Designing an antibody Fv against a SEC-C domain-containing protein

The target is a SEC-C domain-containing protein from a Tissierellia bacterium, possibly just one domain of it.

Target sequence: MKIIETWRKKAENGSPEERNYFYAYYLEEEKKAYEKLLAQYPEGFEGTVAELAQHFDLDEDVLGGFLEGINDSLKEKLSVEELELNSHIKLDIDLHSLYYNMLGAKAKWLYELPEWDALLSKEEKMSIRSSFRQDTTLRSKKIGRNDPCPCGSGKKYKYCCME

Starting Fv: VH: QVQLQESGPGLVKPSETLSLTCSVSGASDPYPYWIWIRQPAGKGLEWIGRFSKVSGAVYNPSLRSRVTMSVDTSKNQFSLKLTSVTAADTAVYYCARTDLTKGLPHFFQYWGQGTLVTVSS VL: DIQMTQSPATLSASVGDRVSITCRASQSLLFRLAWYQQKPGKAPKLLIYKLSNLASGVPSRFSGSGSGSEFTLTISSLQPDDFAIYYCQQSQGSTTTFGQGTKVEIK

The site includes helical residues around Y21, Y25 and E29, another helical stretch from A50 to H55, and an acidic run from D57 to D61. Binder residues carry VH or VL, residues without that label are the target's, and numbering is sequential along each chain. All structures and binding changes here come from computer prediction, with nothing measured in a laboratory. Each candidate is compared with the incumbent, the best design so far.

1. Problem: What does VL R32Y do to the starting design? Solution: It is predicted to impair binding greatly. The arginine forms salt bridges with E29 and D57 and hydrogen-bonds to the D57 backbone. With tyrosine, no reliable complex is modelled, probably because a neutral ring cannot pair with these acids.

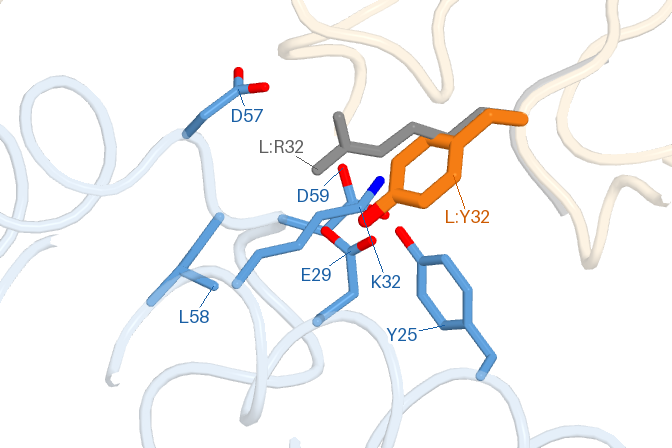
VL R32Y laid onto the earlier design's pose near E29 and D57, with the old side chain gray, the new one orange and target residues blue. These views use one predicted model apiece and draw its polar contacts as dashes; the text follows the consensus of the predictions, so the two can differ.

2. Problem: How does VH Y31S + V54Y fare? Solution: It scores below the incumbent. VH Y31 lies against A50 and E51, hydrogen-bonding to the latter, while VH V54 rests on E51, Q54 and H55. The candidate's placement is uncertain, so neither replacement can be singled out.

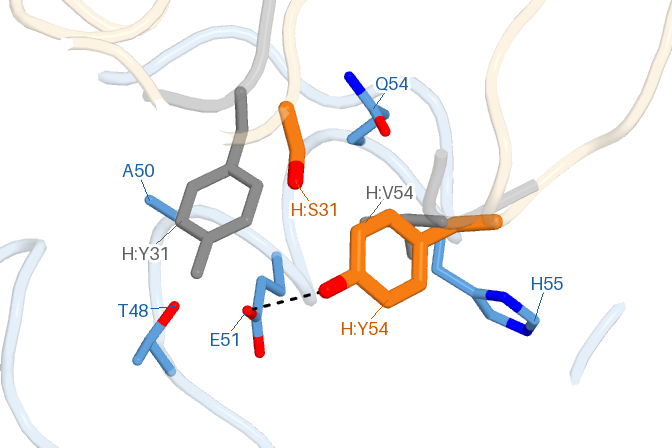
VH Y31S + V54Y near A50, E51, Q54 and H55.

3. Problem: What follows from VH L100M, in CDR-H3? Solution: It is predicted to be helpful and becomes the incumbent. Leucine touches A50 and L85, and methionine reaches A53 as well. Its longer, flexible chain probably fits this nonpolar patch better.

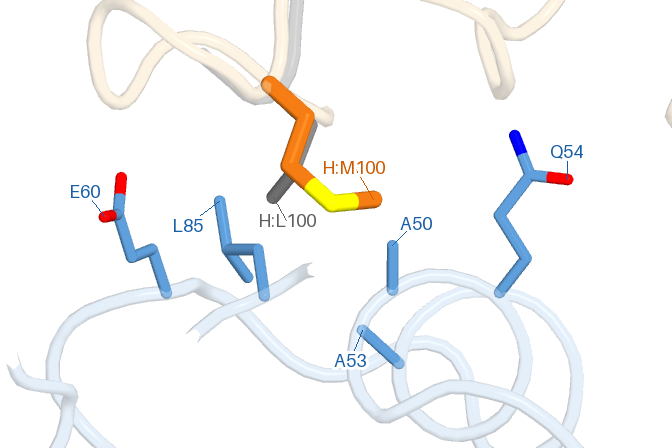
VH L100M beside A50, A53 and L85.

4. Problem: What is the effect of VH S55G, in CDR-H2? Solution: It is predicted to be harmless, with no gain, so the incumbent stays. Serine only grazes Q54 and H55, and glycine makes no lasting contact. VH Y33 and VH S52 also lose interactions with Q54, apparently at little cost.

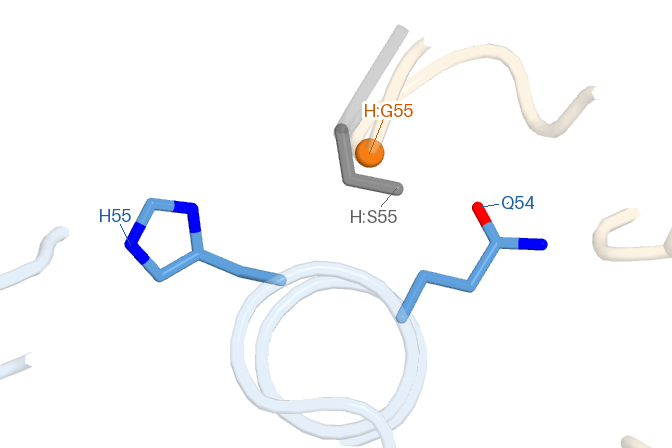
VH S55G near Q54 and H55.

5. Problem: How does VH Y33M + VL R32L compare? Solution: It is far inferior by the score. The replacements remove a tyrosine that hydrogen-bonds to D57 and the Q54 backbone, along with the arginine that pairs with E29 and D57. No dependable pose emerges. Losing the arginine could suffice, as candidate 1 suggests.

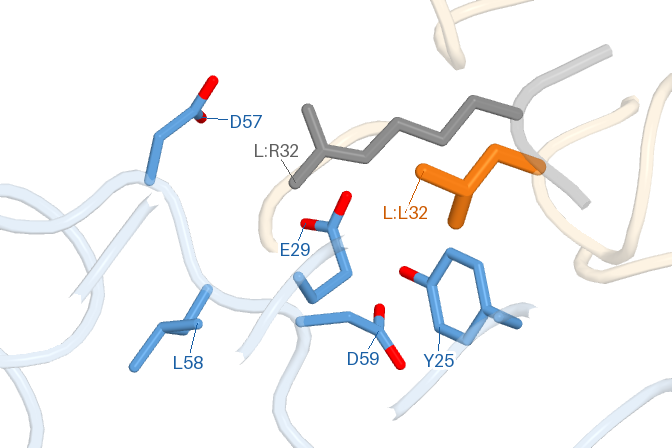
VL R32L near E29 and D57.

6. Problem: What comes of VH M100V + VL L29I? Solution: A weaker binder is expected. Valine loses methionine's packing and merely brushes E60 and L85, while either residue at VL 29 hardly reaches Y21. The shorter VH side chain is the likelier cause, and new polar contacts to D59 and E60 elsewhere do not compensate.

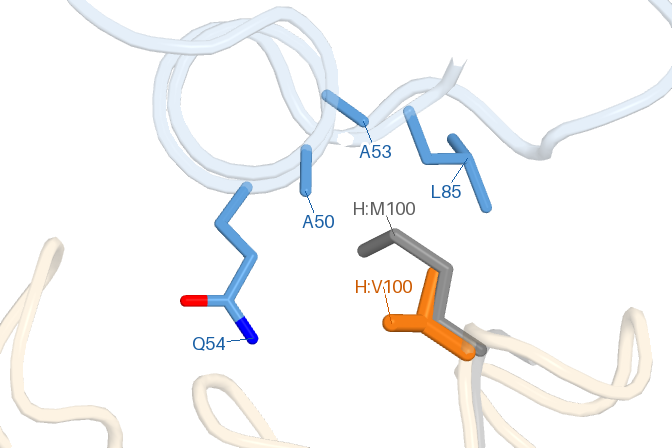
VH M100V beside A50, A53 and L85.

7. Problem: Where does VH M100H + P105N rank? Solution: It scores below the incumbent. Histidine keeps A50 but loses A53 and L85, and asparagine trades proline's packing on D59 for a hydrogen bond to the L58 backbone. Reduced nonpolar contact may explain this, though either replacement could be responsible.

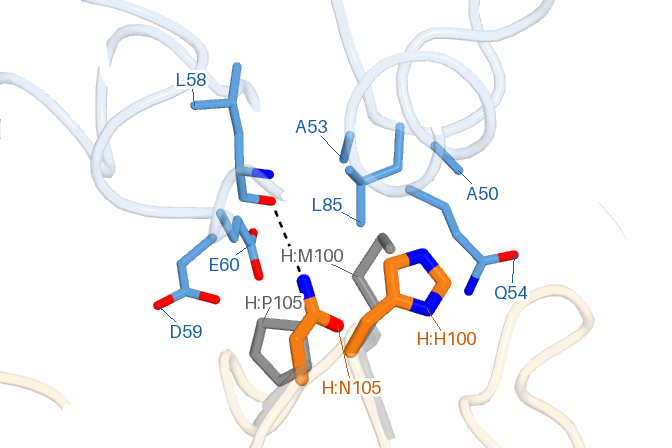
VH M100H + P105N near A50, L58, D59 and L85.

8. Problem: What happens with VH S52Y + VL K50R? Solution: The pair is predicted to be very harmful. The serine hydrogen-bonds to Q54, and the lysine forms salt bridges with D59 and D61 despite lying near the positive K10. Both new side chains are bulkier and may crowd the interface, but the pose is too uncertain to tell.

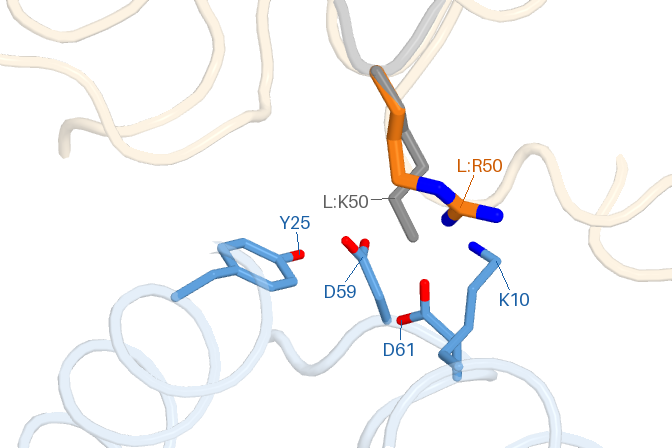
VL K50R laid onto the earlier design's pose near K10, D59 and D61.

9. Problem: How does VL L30F + F31Y, in CDR-L1, perform? Solution: It is predicted to improve binding greatly and takes over as incumbent. Both positions keep their partners: Y21, A24, Y25 and E28 for VL 30, and Y21, F22 and Y25 for VL 31. Larger side chains may cover this aromatic helix face more fully, though their separate effects are unknown. VL L29 gains a backbone hydrogen bond to Y21 and VL R32 a salt bridge with D59, while some VH contacts lapse, including VH M100 with A53.

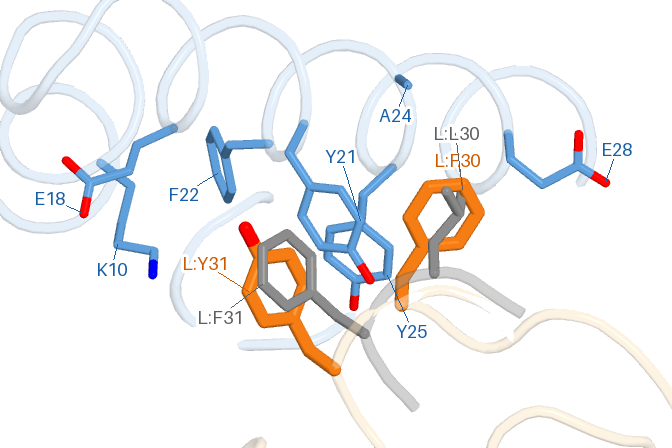
VL L30F + F31Y against Y21, F22, A24, Y25 and E28.

10. Problem: What does VH Y33H + VL Y31H bring? Solution: It scores far below the incumbent. The VH histidine still rests on Q54. The VL histidine keeps Y25 and hydrogen-bonds to D59 but gives up Y21 and F22, and VL S67 also leaves Y21. Lost aromatic packing is the likely cost.

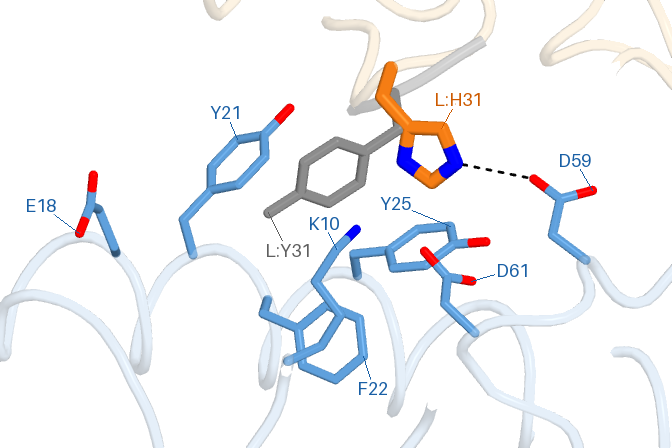
VL Y31H near Y21, F22, Y25 and D59.

11. Problem: What is the result of VH V54K? Solution: The candidate is expected to be a much weaker binder. Lysine touches E51, Q54 and H55 just as valine does, and neighbouring residues even gain contacts, so the contacts leave the drop unexplained. No salt bridge with E51 appears, and partly burying an unpaired charge may be costly.

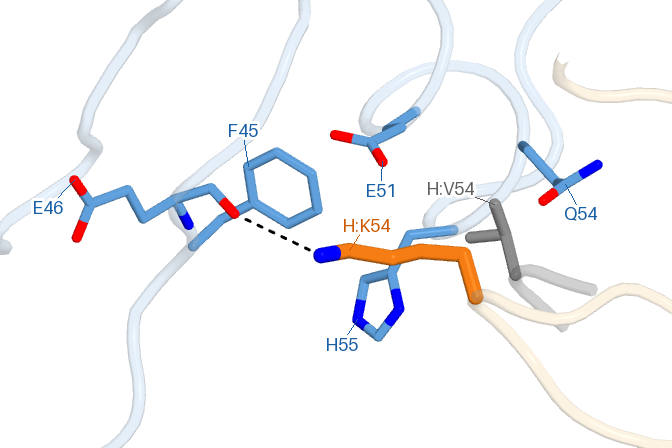
VH V54K beside E51, Q54 and H55.

12. Problem: How does VH Y31D + VL Y31M turn out? Solution: It is predicted to impair binding severely. Aspartate loses tyrosine's hydrogen bonds to T48 and E51 and its packing, and places a negative charge near E51. The VL methionine keeps Y21 and Y25 but loses F22. Both repulsion and poorer aromatic packing may contribute.

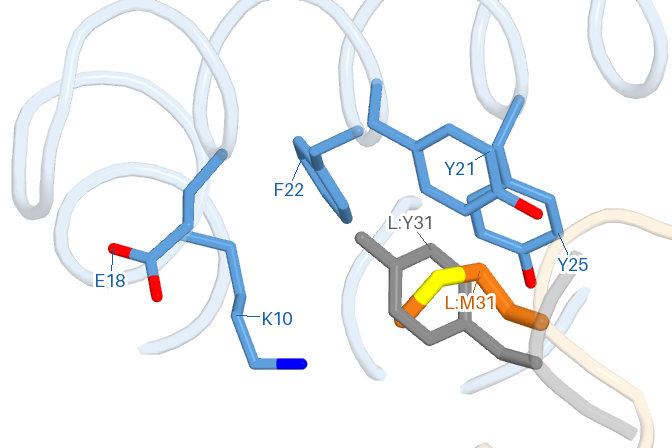
VL Y31M near Y21, F22 and Y25.

13. Problem: What about VH Y31N + VL Q92Y? Solution: It is superior by the score and is carried forward as the incumbent. Asparagine retains only the backbone hydrogen bond to Q54, as aspartate did, but without the charge. At VL 92, faint contact with Y25, E29 and K32 gives way to faint contact with E28. VL R32 now lies against Y25 and hydrogen-bonds to it, although it loses D59 and nears the positive K32. This shift may help, but the contacts assign the gain to neither replacement.

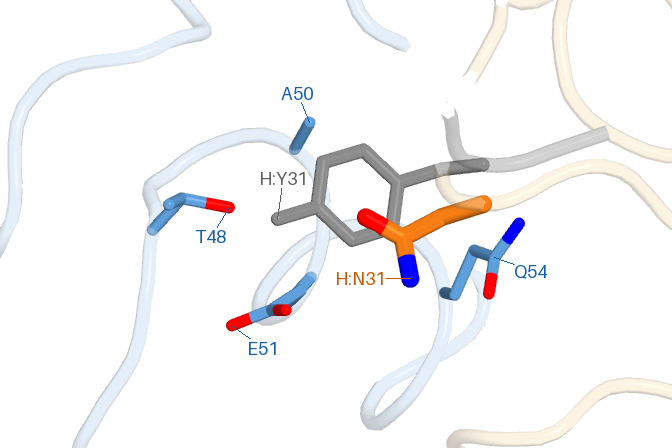
VH Y31N near T48, A50, E51 and Q54.

14. Problem: What does VH Y33T do? Solution: It scores about level with the incumbent, which stays. Tyrosine lies against Q54 and hydrogen-bonds to its backbone. Threonine makes its own hydrogen bond to Q54, while VH S52 switches from hydrogen bonding to packing there. The ring therefore seems dispensable.

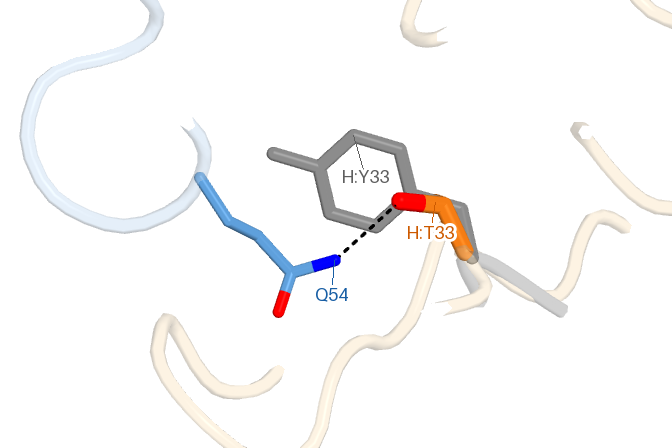
VH Y33T beside Q54.

15. Problem: How does VL F30W + K50R measure up? Solution: It is inferior by the score. Tryptophan keeps Y21, A24 and Y25 and hydrogen-bonds to E28, but the backbone bond to Y21 disappears. Arginine forms salt bridges with E60 and D61 in place of D59 and D61, and VL R32 loses its packing on Y25. Either larger residue may disturb the fit.

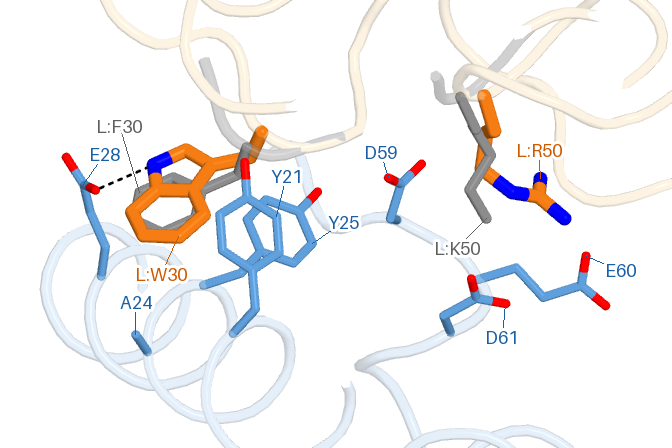
VL F30W + K50R near Y21, Y25, E28, D59, E60 and D61.

16. Problem: What changes with VH G103N, in CDR-H3? Solution: It is predicted to be neutral and is not kept. Asparagine rests against E60, which glycine only skims. VL Y92 gains a hydrogen bond to E28 while VH S52 loses one to Q54, so the changes may cancel.

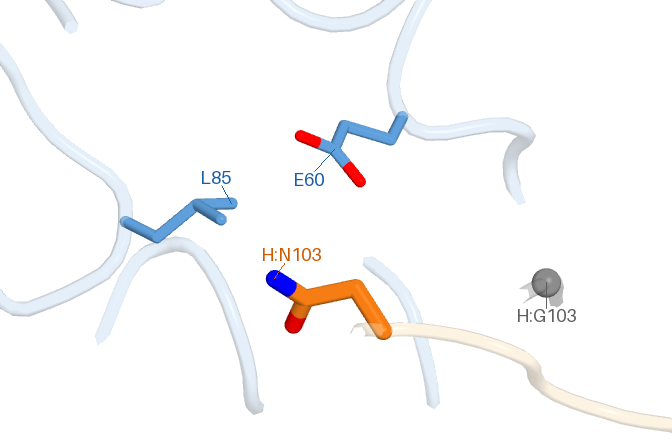
VH G103N near E60 and L85, with the old binder laid onto the new pose.

The best design overall is candidate 13, which carries VH Y31N + L100M and VL L30F + F31Y + Q92Y. It scores far above the start, and its interface is modelled with confidence.

Final Fv: VH: QVQLQESGPGLVKPSETLSLTCSVSGASDPNPYWIWIRQPAGKGLEWIGRFSKVSGAVYNPSLRSRVTMSVDTSKNQFSLKLTSVTAADTAVYYCARTDMTKGLPHFFQYWGQGTLVTVSS VL: DIQMTQSPATLSASVGDRVSITCRASQSLFYRLAWYQQKPGKAPKLLIYKLSNLASGVPSRFSGSGSGSEFTLTISSLQPDDFAIYYCQQSYGSTTTFGQGTKVEIK

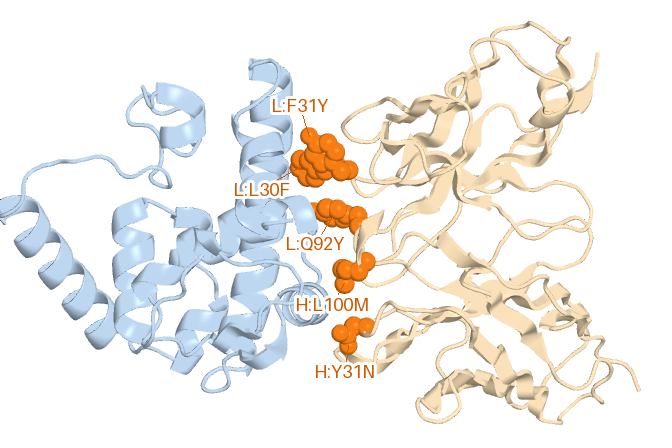
The final complex, with the target pale blue, the binder pale orange and side chains that differ from the start as orange spheres.

The predictions favor phenylalanine at VL 30 together with tyrosine at VL 31, covering the helix face around Y21, F22 and Y25. They favor positive side chains opposite the acids: arginine at VL 32 for E29 and D57, and lysine at VL 50 for D59 and D61, with VH H106 adding a hydrogen bond to D57. Around A50 to H55, they favor methionine at VH 100, compact valine at VH 54, and neutral polar residues near Q54, namely asparagine at VH 31 (tried only alongside VL Q92Y), serine at VH 52, and tyrosine or threonine at VH 33.

The clearest things to avoid are tyrosine in place of VL R32 and lysine at VH 54. On weaker evidence from paired replacements, the predictions also disfavor aspartate near E51, valine or histidine at VH 100, histidine or methionine at VL 31, and greater bulk than the final design has at VH 52, VH 54, VL 30 or VL 50.